# Reading side-chain swaps in a minibinder against a sugar ABC transporter ATP-binding protein

The target is a sugar ABC transporter ATP-binding protein, possibly just one domain of it.

Target sequence: MSKSLKDLIASDIDLVFMQLEDFGEVHKIEGKSITIIIDNDTLVTMKNGNILGVAESDTLIFARTEDLEGEKAPGSALNVDGRECTVDSWAENLGITQIALHHTRMV

Starting binder: SLRDFLLGIYNRIKSRLLTIIAAMKAVNADGDEAAEEAKARERRRLKREFRRNLRKMQAVVQKLLALDQ

Backbone model:
């Protein structure tokens, strides 16, 4: 019997987990130190339609799902390295979580 | 078919990620101390490409898993 598509993708995502030492950095998420991949450079920008999950965000995080303490809804606060951020999207696939967020403005 | 189209995109992204991983390992294994600025630039480039392709991978995986239900 052939391996399922889910099984094949899961093994490929394990390769990503093996690369966190080369491509990721340790950051504090809600006070817990975990290794993540963080992108402050560029996020997907909506121009004329919906590109789901990432509009006007300034930061994208990839983390091992088991290192996070549970999904947070869009609009929720998330503390990253001592700074308050707002979750714009939260997506999990086969043990890896992608979080789009922006830094919450200070008055 | 939509499934075959998405699988094609998935496999291209996977191939790019594997190439990026191999390139990073080569940069990290290079002991040439005179090339440290060039290596730093290449690491930054590879990290950007890795993040870009990881975003694309997650998007296509989400679509593929939704179709496979």
């Amino acid at each position: 019997m052939s391996k399922s598509l889910k099984d094949l993708i899961a093994s490929d995502i394990d390769l990503v987990f093996m690369q966190l030492e080369d491509f990721g950095e340790v950051h504090k998420i809600e006070g817990k130190s975990i290794t993540i991949i963080i992108d402050n450079d560029t996020l997907v920008t909506m121009k004329n339609g919906n590109i789901l999950g990432v509009a006007e965000s300034d930061t994208l995080i990839f983390a091992r799902t088991e290192d996070l303490e549970g999904e947070k809804a869009p609009g929720s606060a998330l503390n990253v390295d001592g700074r308050e951020c707002t979750v714009d999207s939260w997506a999990e696939n086969l043990g890896i979580t992608q979080i789009a967020l922006h830094h919450t403005r200070m008055v | 078919s939509l499934r075959d189209f998405l699988l094609g995109i998935y496999n291209r992204i996977k191939s790019r990620l594997l190439t990026i991983i191999a390139a990073m390992k080569a940069v990290n294994a290079d002991g040439d101390e005179a090339a440290e600025e060039a290596k730093a630039r290449e690491r930054r480039r590879l990290k950007r490409e890795f993040r870009r392709n990881l975003r694309k991978m997650q998007a296509v995986v989400q679509k593929l898993l939704a179709l496979d239900q």

All structures and binding outcomes here are computer predictions, not measurements.

## 1. K14P/R55E

Predicted affinity falls sharply with K14P/R55E relative to the starting binder, our first reference. Binder Lys14, in helix 1, forms a salt bridge with target Asp12, while Arg55, in helix 2, pairs with target Asp39 and lies against Leu60 and Phe62. The variant has no reliable bound structure. Proline can disrupt a helix and glutamate could repel Asp39, so either swap may be responsible.

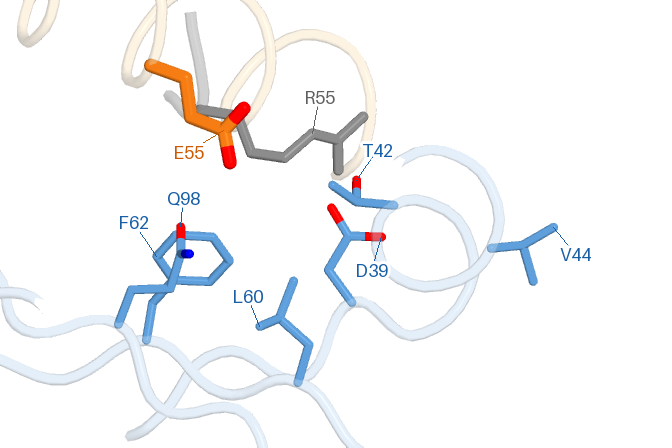
R55E near target Asp39, Leu60 and Phe62, with the old side chain gray, the new one orange and target residues blue. Throughout, dashed lines are the polar contacts of just the one model drawn; a bond that most other predictions lack is treated as absent in the text.

## 2. I21L/M24L

The I21L/M24L variant ranks lower than the reference. In helix 1, Leu21 keeps isoleucine's contact with target Gln19 and adds Phe23, while Leu24 meets target Asp22 and Phe23 just as methionine does. These contacts do not explain the drop.

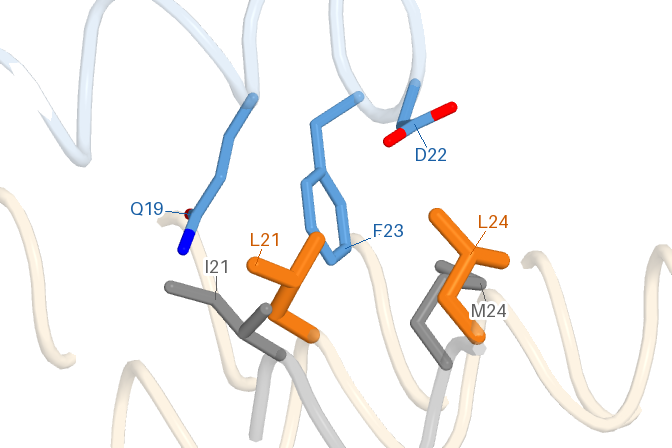
I21L/M24L beside target Gln19, Asp22 and Phe23.

## 3. K47P

With K47P, predicted affinity is essentially unchanged, and the reference stays. Lysine and proline at this helix 2 position both touch target Phe23, suggesting that the contact does not need a positive charge.

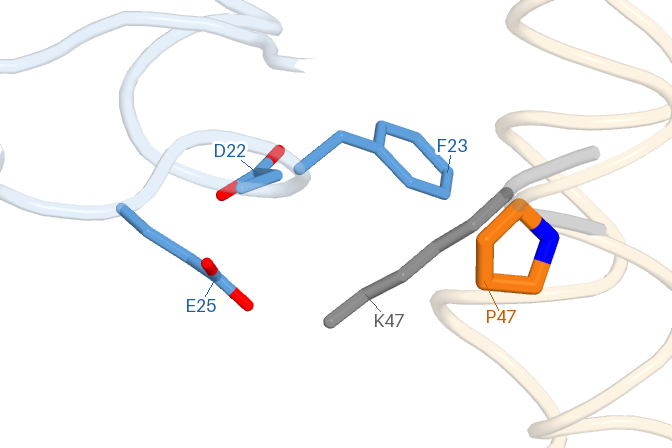
K47P with target Asp22, Phe23 and Glu25.

## 4. K25H

K25H ranks level with the reference and is not kept. Lys25, in helix 1, only grazes target Gln19 and Asp22, whereas histidine hydrogen-bonds to both. Such bonds may gain little because they replace bonds to water.

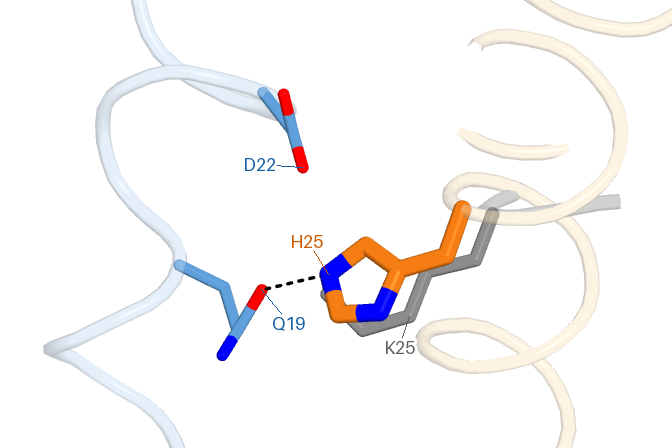
K25H next to target Gln19 and Asp22.

## 5. I21V/K47E

Combining I21V/K47E leaves predicted affinity about where it was, so the reference holds. The smaller Val21 still reaches target Gln19, and Glu47 still meets target Phe23. Even charge reversal at binder position 47 seems tolerated in this pairing.

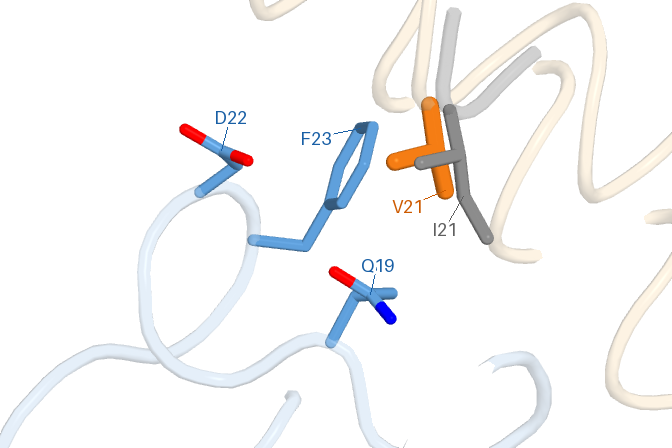
I21V with target Gln19, Asp22 and Phe23.

## 6. F50I

F50I ranks far lower, and no dependable binding pose emerges. In the reference, Phe50 of helix 2 rests against target Val16, Phe23 and Ile37. Isoleucine is also hydrophobic, but its shorter, branched shape probably cannot cover this patch as a flat ring does.

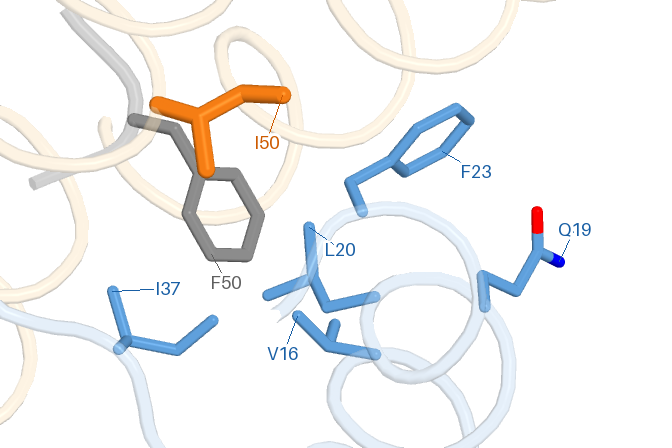
F50I among target Val16, Phe23 and Ile37.

## 7. Q58M

Predicted affinity rises sharply with Q58M, which becomes the reference. Gln58, in helix 2, hydrogen-bonds to the backbone of target Ala91 and touches Gln98. Methionine instead settles against target Phe62 and Ile96, and binder Leu65 gains a contact with target Asn93. A flexible nonpolar chain apparently suits this hydrophobic spot well enough to outweigh the lost hydrogen bond.

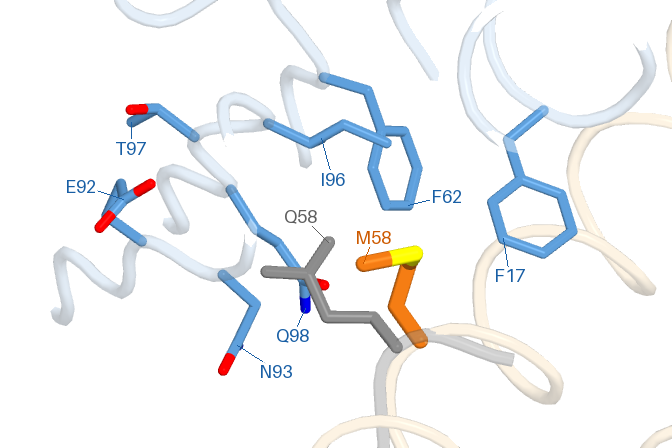
Q58M near target Phe62, Ile96 and Gln98.

## 8. M24P/R55M

Against the new reference, M24P/R55M ranks far lower. Pro24 gives up methionine's contacts with target Asp22 and Phe23 and may distort helix 1. Met55 touches target Thr42, Thr45, Leu60 and Phe62 but cannot form arginine's salt bridge to Asp39. Binder Arg51 also loses its bridge to target Asp41. Either swap could account for the fall.

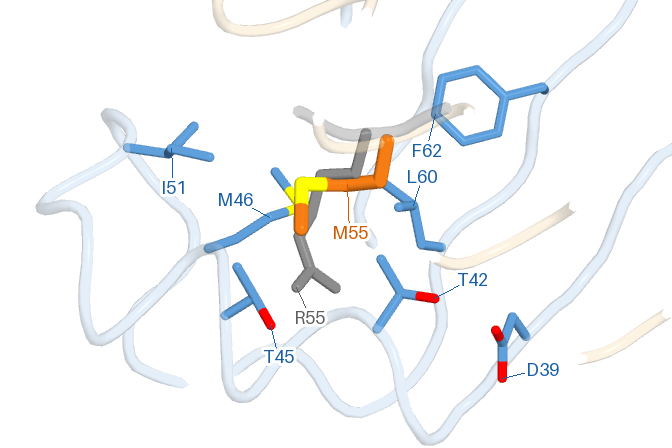
R55M with target Asp39, Thr42, Thr45, Leu60 and Phe62.

## 9. L54K

L54K brings a steep fall in predicted affinity. Leu54, in helix 2, sits among target Phe17, Ile37 and Phe62. Lysine retains these neighbors and adds a salt bridge to target Asp39, but binder Met58 loses its hold on target Phe62 and Ile96. The bridge probably cannot repay the cost of placing a charge in this hydrophobic cluster and disturbing the packing next door.

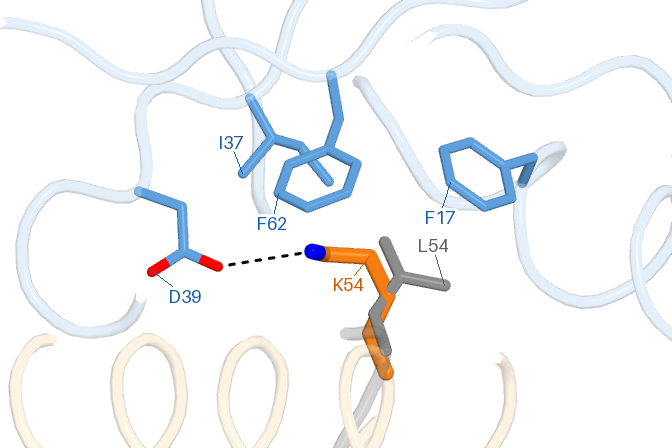
L54K among target Phe17, Ile37, Asp39 and Phe62.

## 10. Y10G

The Y10G variant ranks lower. Tyr10, in helix 1, lays its ring against target Ile9 and Phe17 and hydrogen-bonds to Asp12, while glycine makes no lasting contact. The drop likely reflects these losses, perhaps along with glycine's tendency to loosen helices.

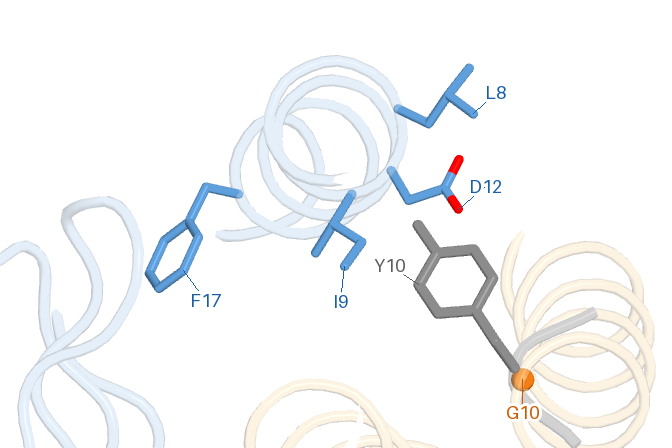
Y10G near target Ile9, Asp12 and Phe17.

## 11. F50L

Predicted affinity falls with F50L. Binder Phe50 touches target Gln19 and Phe23 in this reference, but leucine reaches only Phe23, and binder Leu54 loses target Ile37. With isoleucine also faring poorly here, the position seems to need the size or shape of the aromatic ring.

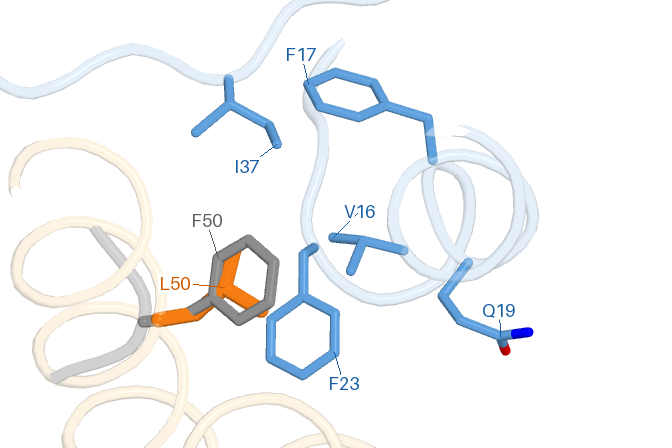
F50L with target Gln19, Phe23 and Ile37.

## 12. I21Y/V61F

I21Y/V61F ranks below the reference. Tyr21 keeps target Gln19 but trades Val16 for Phe23. In helix 2, Val61 touches target Ile9, and phenylalanine extends this to Ile13 and Asn93. The larger rings reach more of the target without a predicted benefit, and the contacts do not show which is at fault.

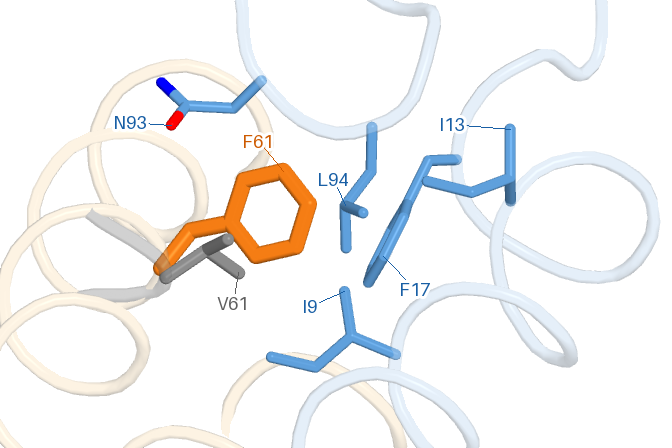
V61F beside target Ile9, Ile13 and Asn93.

## 13. F50L/L54Y

For F50L/L54Y, predicted affinity falls steeply. Leu50 again loses target Gln19, while Tyr54 keeps target Phe17 and Phe62 but exchanges Ile37 for Val16. Since F50L alone costs less, tyrosine probably adds a penalty in this pairing. Its bulk or its hydroxyl may fit poorly in the space leucine fills.

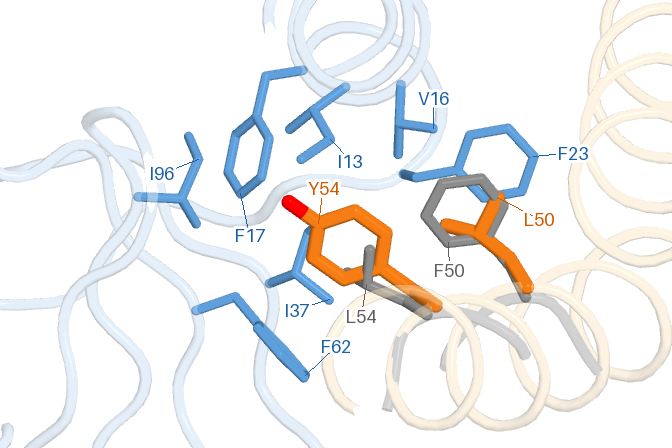
F50L/L54Y among target Val16, Phe17, Phe23, Ile37 and Phe62.

## 14. K25N/K47M

With K25N/K47M, the binder ranks lower. Lys25 forms a salt bridge with target Asp22 in this reference, and asparagine only brushes that residue. Met47 preserves the contact with target Phe23. The lost bridge is the visible difference, but the pair does not establish it as the cause.

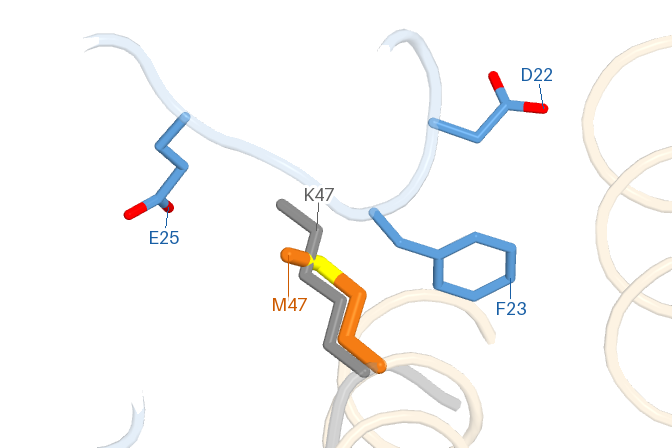
K47M near target Asp22, Phe23 and Glu25.

## 15. L65F/D68E

Predicted affinity drops with L65F/D68E, both near the end of helix 2. Leu65 contacts target Lys6, Ile9, Asn93 and Leu94, and phenylalanine keeps all but Asn93. Glu68 touches target Leu5 as aspartate does. The ring may fit less well, though the two swaps cannot be separated.

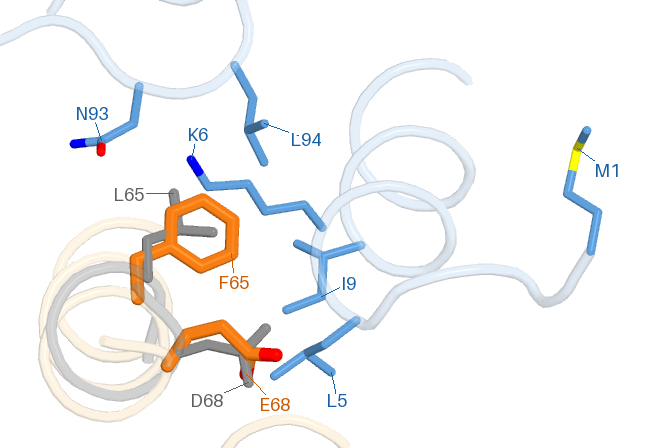
L65F/D68E with target Leu5, Lys6, Ile9, Asn93 and Leu94.

## 16. L17A/K25E

Predicted affinity rises with L17A/K25E, and this variant becomes the reference. In helix 1, Leu17 touches target Val16 and Phe17, whereas alanine touches only Phe17. Binder Ile13 and Phe50 now reach that target ring too, and binder Leu7 meets target Leu5. Glu25 replaces the salt bridge to target Asp22 with a nearby like charge, and binder Arg51 loses its bridge to target Asp41.

The small alanine may let the helices close around target Phe17, offsetting the less favorable charges, but neither swap is tested alone.

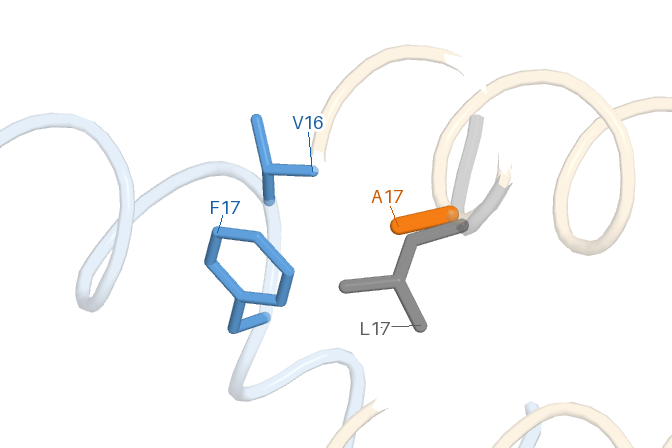
L17A beside target Val16 and Phe17.

## 17. A17I/M57F

A17I/M57F ranks lower than the updated reference. Ile17 loses alanine's contact with target Phe17 and only skims Val16. Met57, in helix 2, nestles against target Ile13, Phe17 and Ile96, but phenylalanine merely grazes Asp12, Ile13 and Val16. Binder Tyr10 and Ile13 also lose target Phe17. Crowding around that ring is a plausible explanation, with either swap or both contributing.

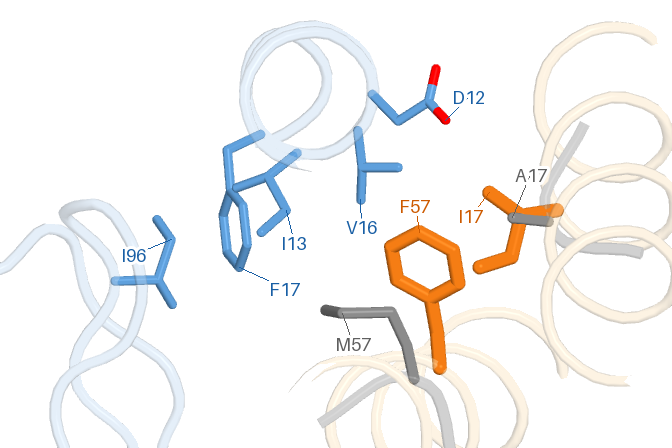
A17I/M57F with target Asp12, Ile13, Val16, Phe17 and Ile96.

## What the predictions favor

The best design carries L17A/K25E/Q58M. It ranks far above the starting binder, and its interface is predicted with confidence.

Final binder: SLRDFLLGIYNRIKSRALTIIAAMEAVNADGDEAAEEAKARERRRLKREFRRNLRKMMAVVQKLLALDQ

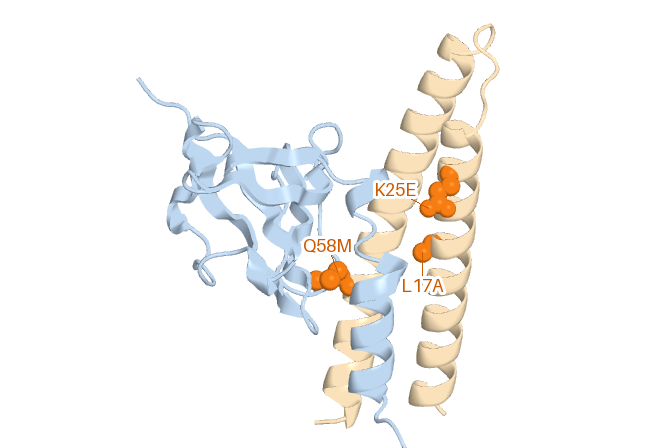
The final complex, with the target pale blue, the binder pale orange and side chains that differ from the start as orange spheres.

The predictions favor close nonpolar packing over target Phe17, Phe23, Ile37, Phe62 and Ile96. Single swaps give the clearest guidance for the binder: an aromatic ring at position 50, leucine rather than a charge at 54, and methionine rather than glutamine at 58. They also support Tyr10, which combines packing with a hydrogen bond to target Asp12.

Paired swaps suggest, less firmly, a small residue at binder position 17 and a flexible methionine at 57, both against target Phe17, with aliphatic side chains at 61 and 65. Binder Lys14 and Arg51 supply salt bridges to target Asp12 and Asp39, though neither is tested alone. Positions 25 and 47 accept some variety.

The changes to avoid are shrinking binder Phe50, stripping Tyr10 of its side chain and putting a charge at 54. New rings at 21, 54, 57, 61 or 65, prolines at 14 or 24, and replacements for Arg55 also call for caution, since each appears only in a lower-ranked pair. On this target, an added contact or salt bridge seems to matter less than how well the hydrophobic surfaces fit.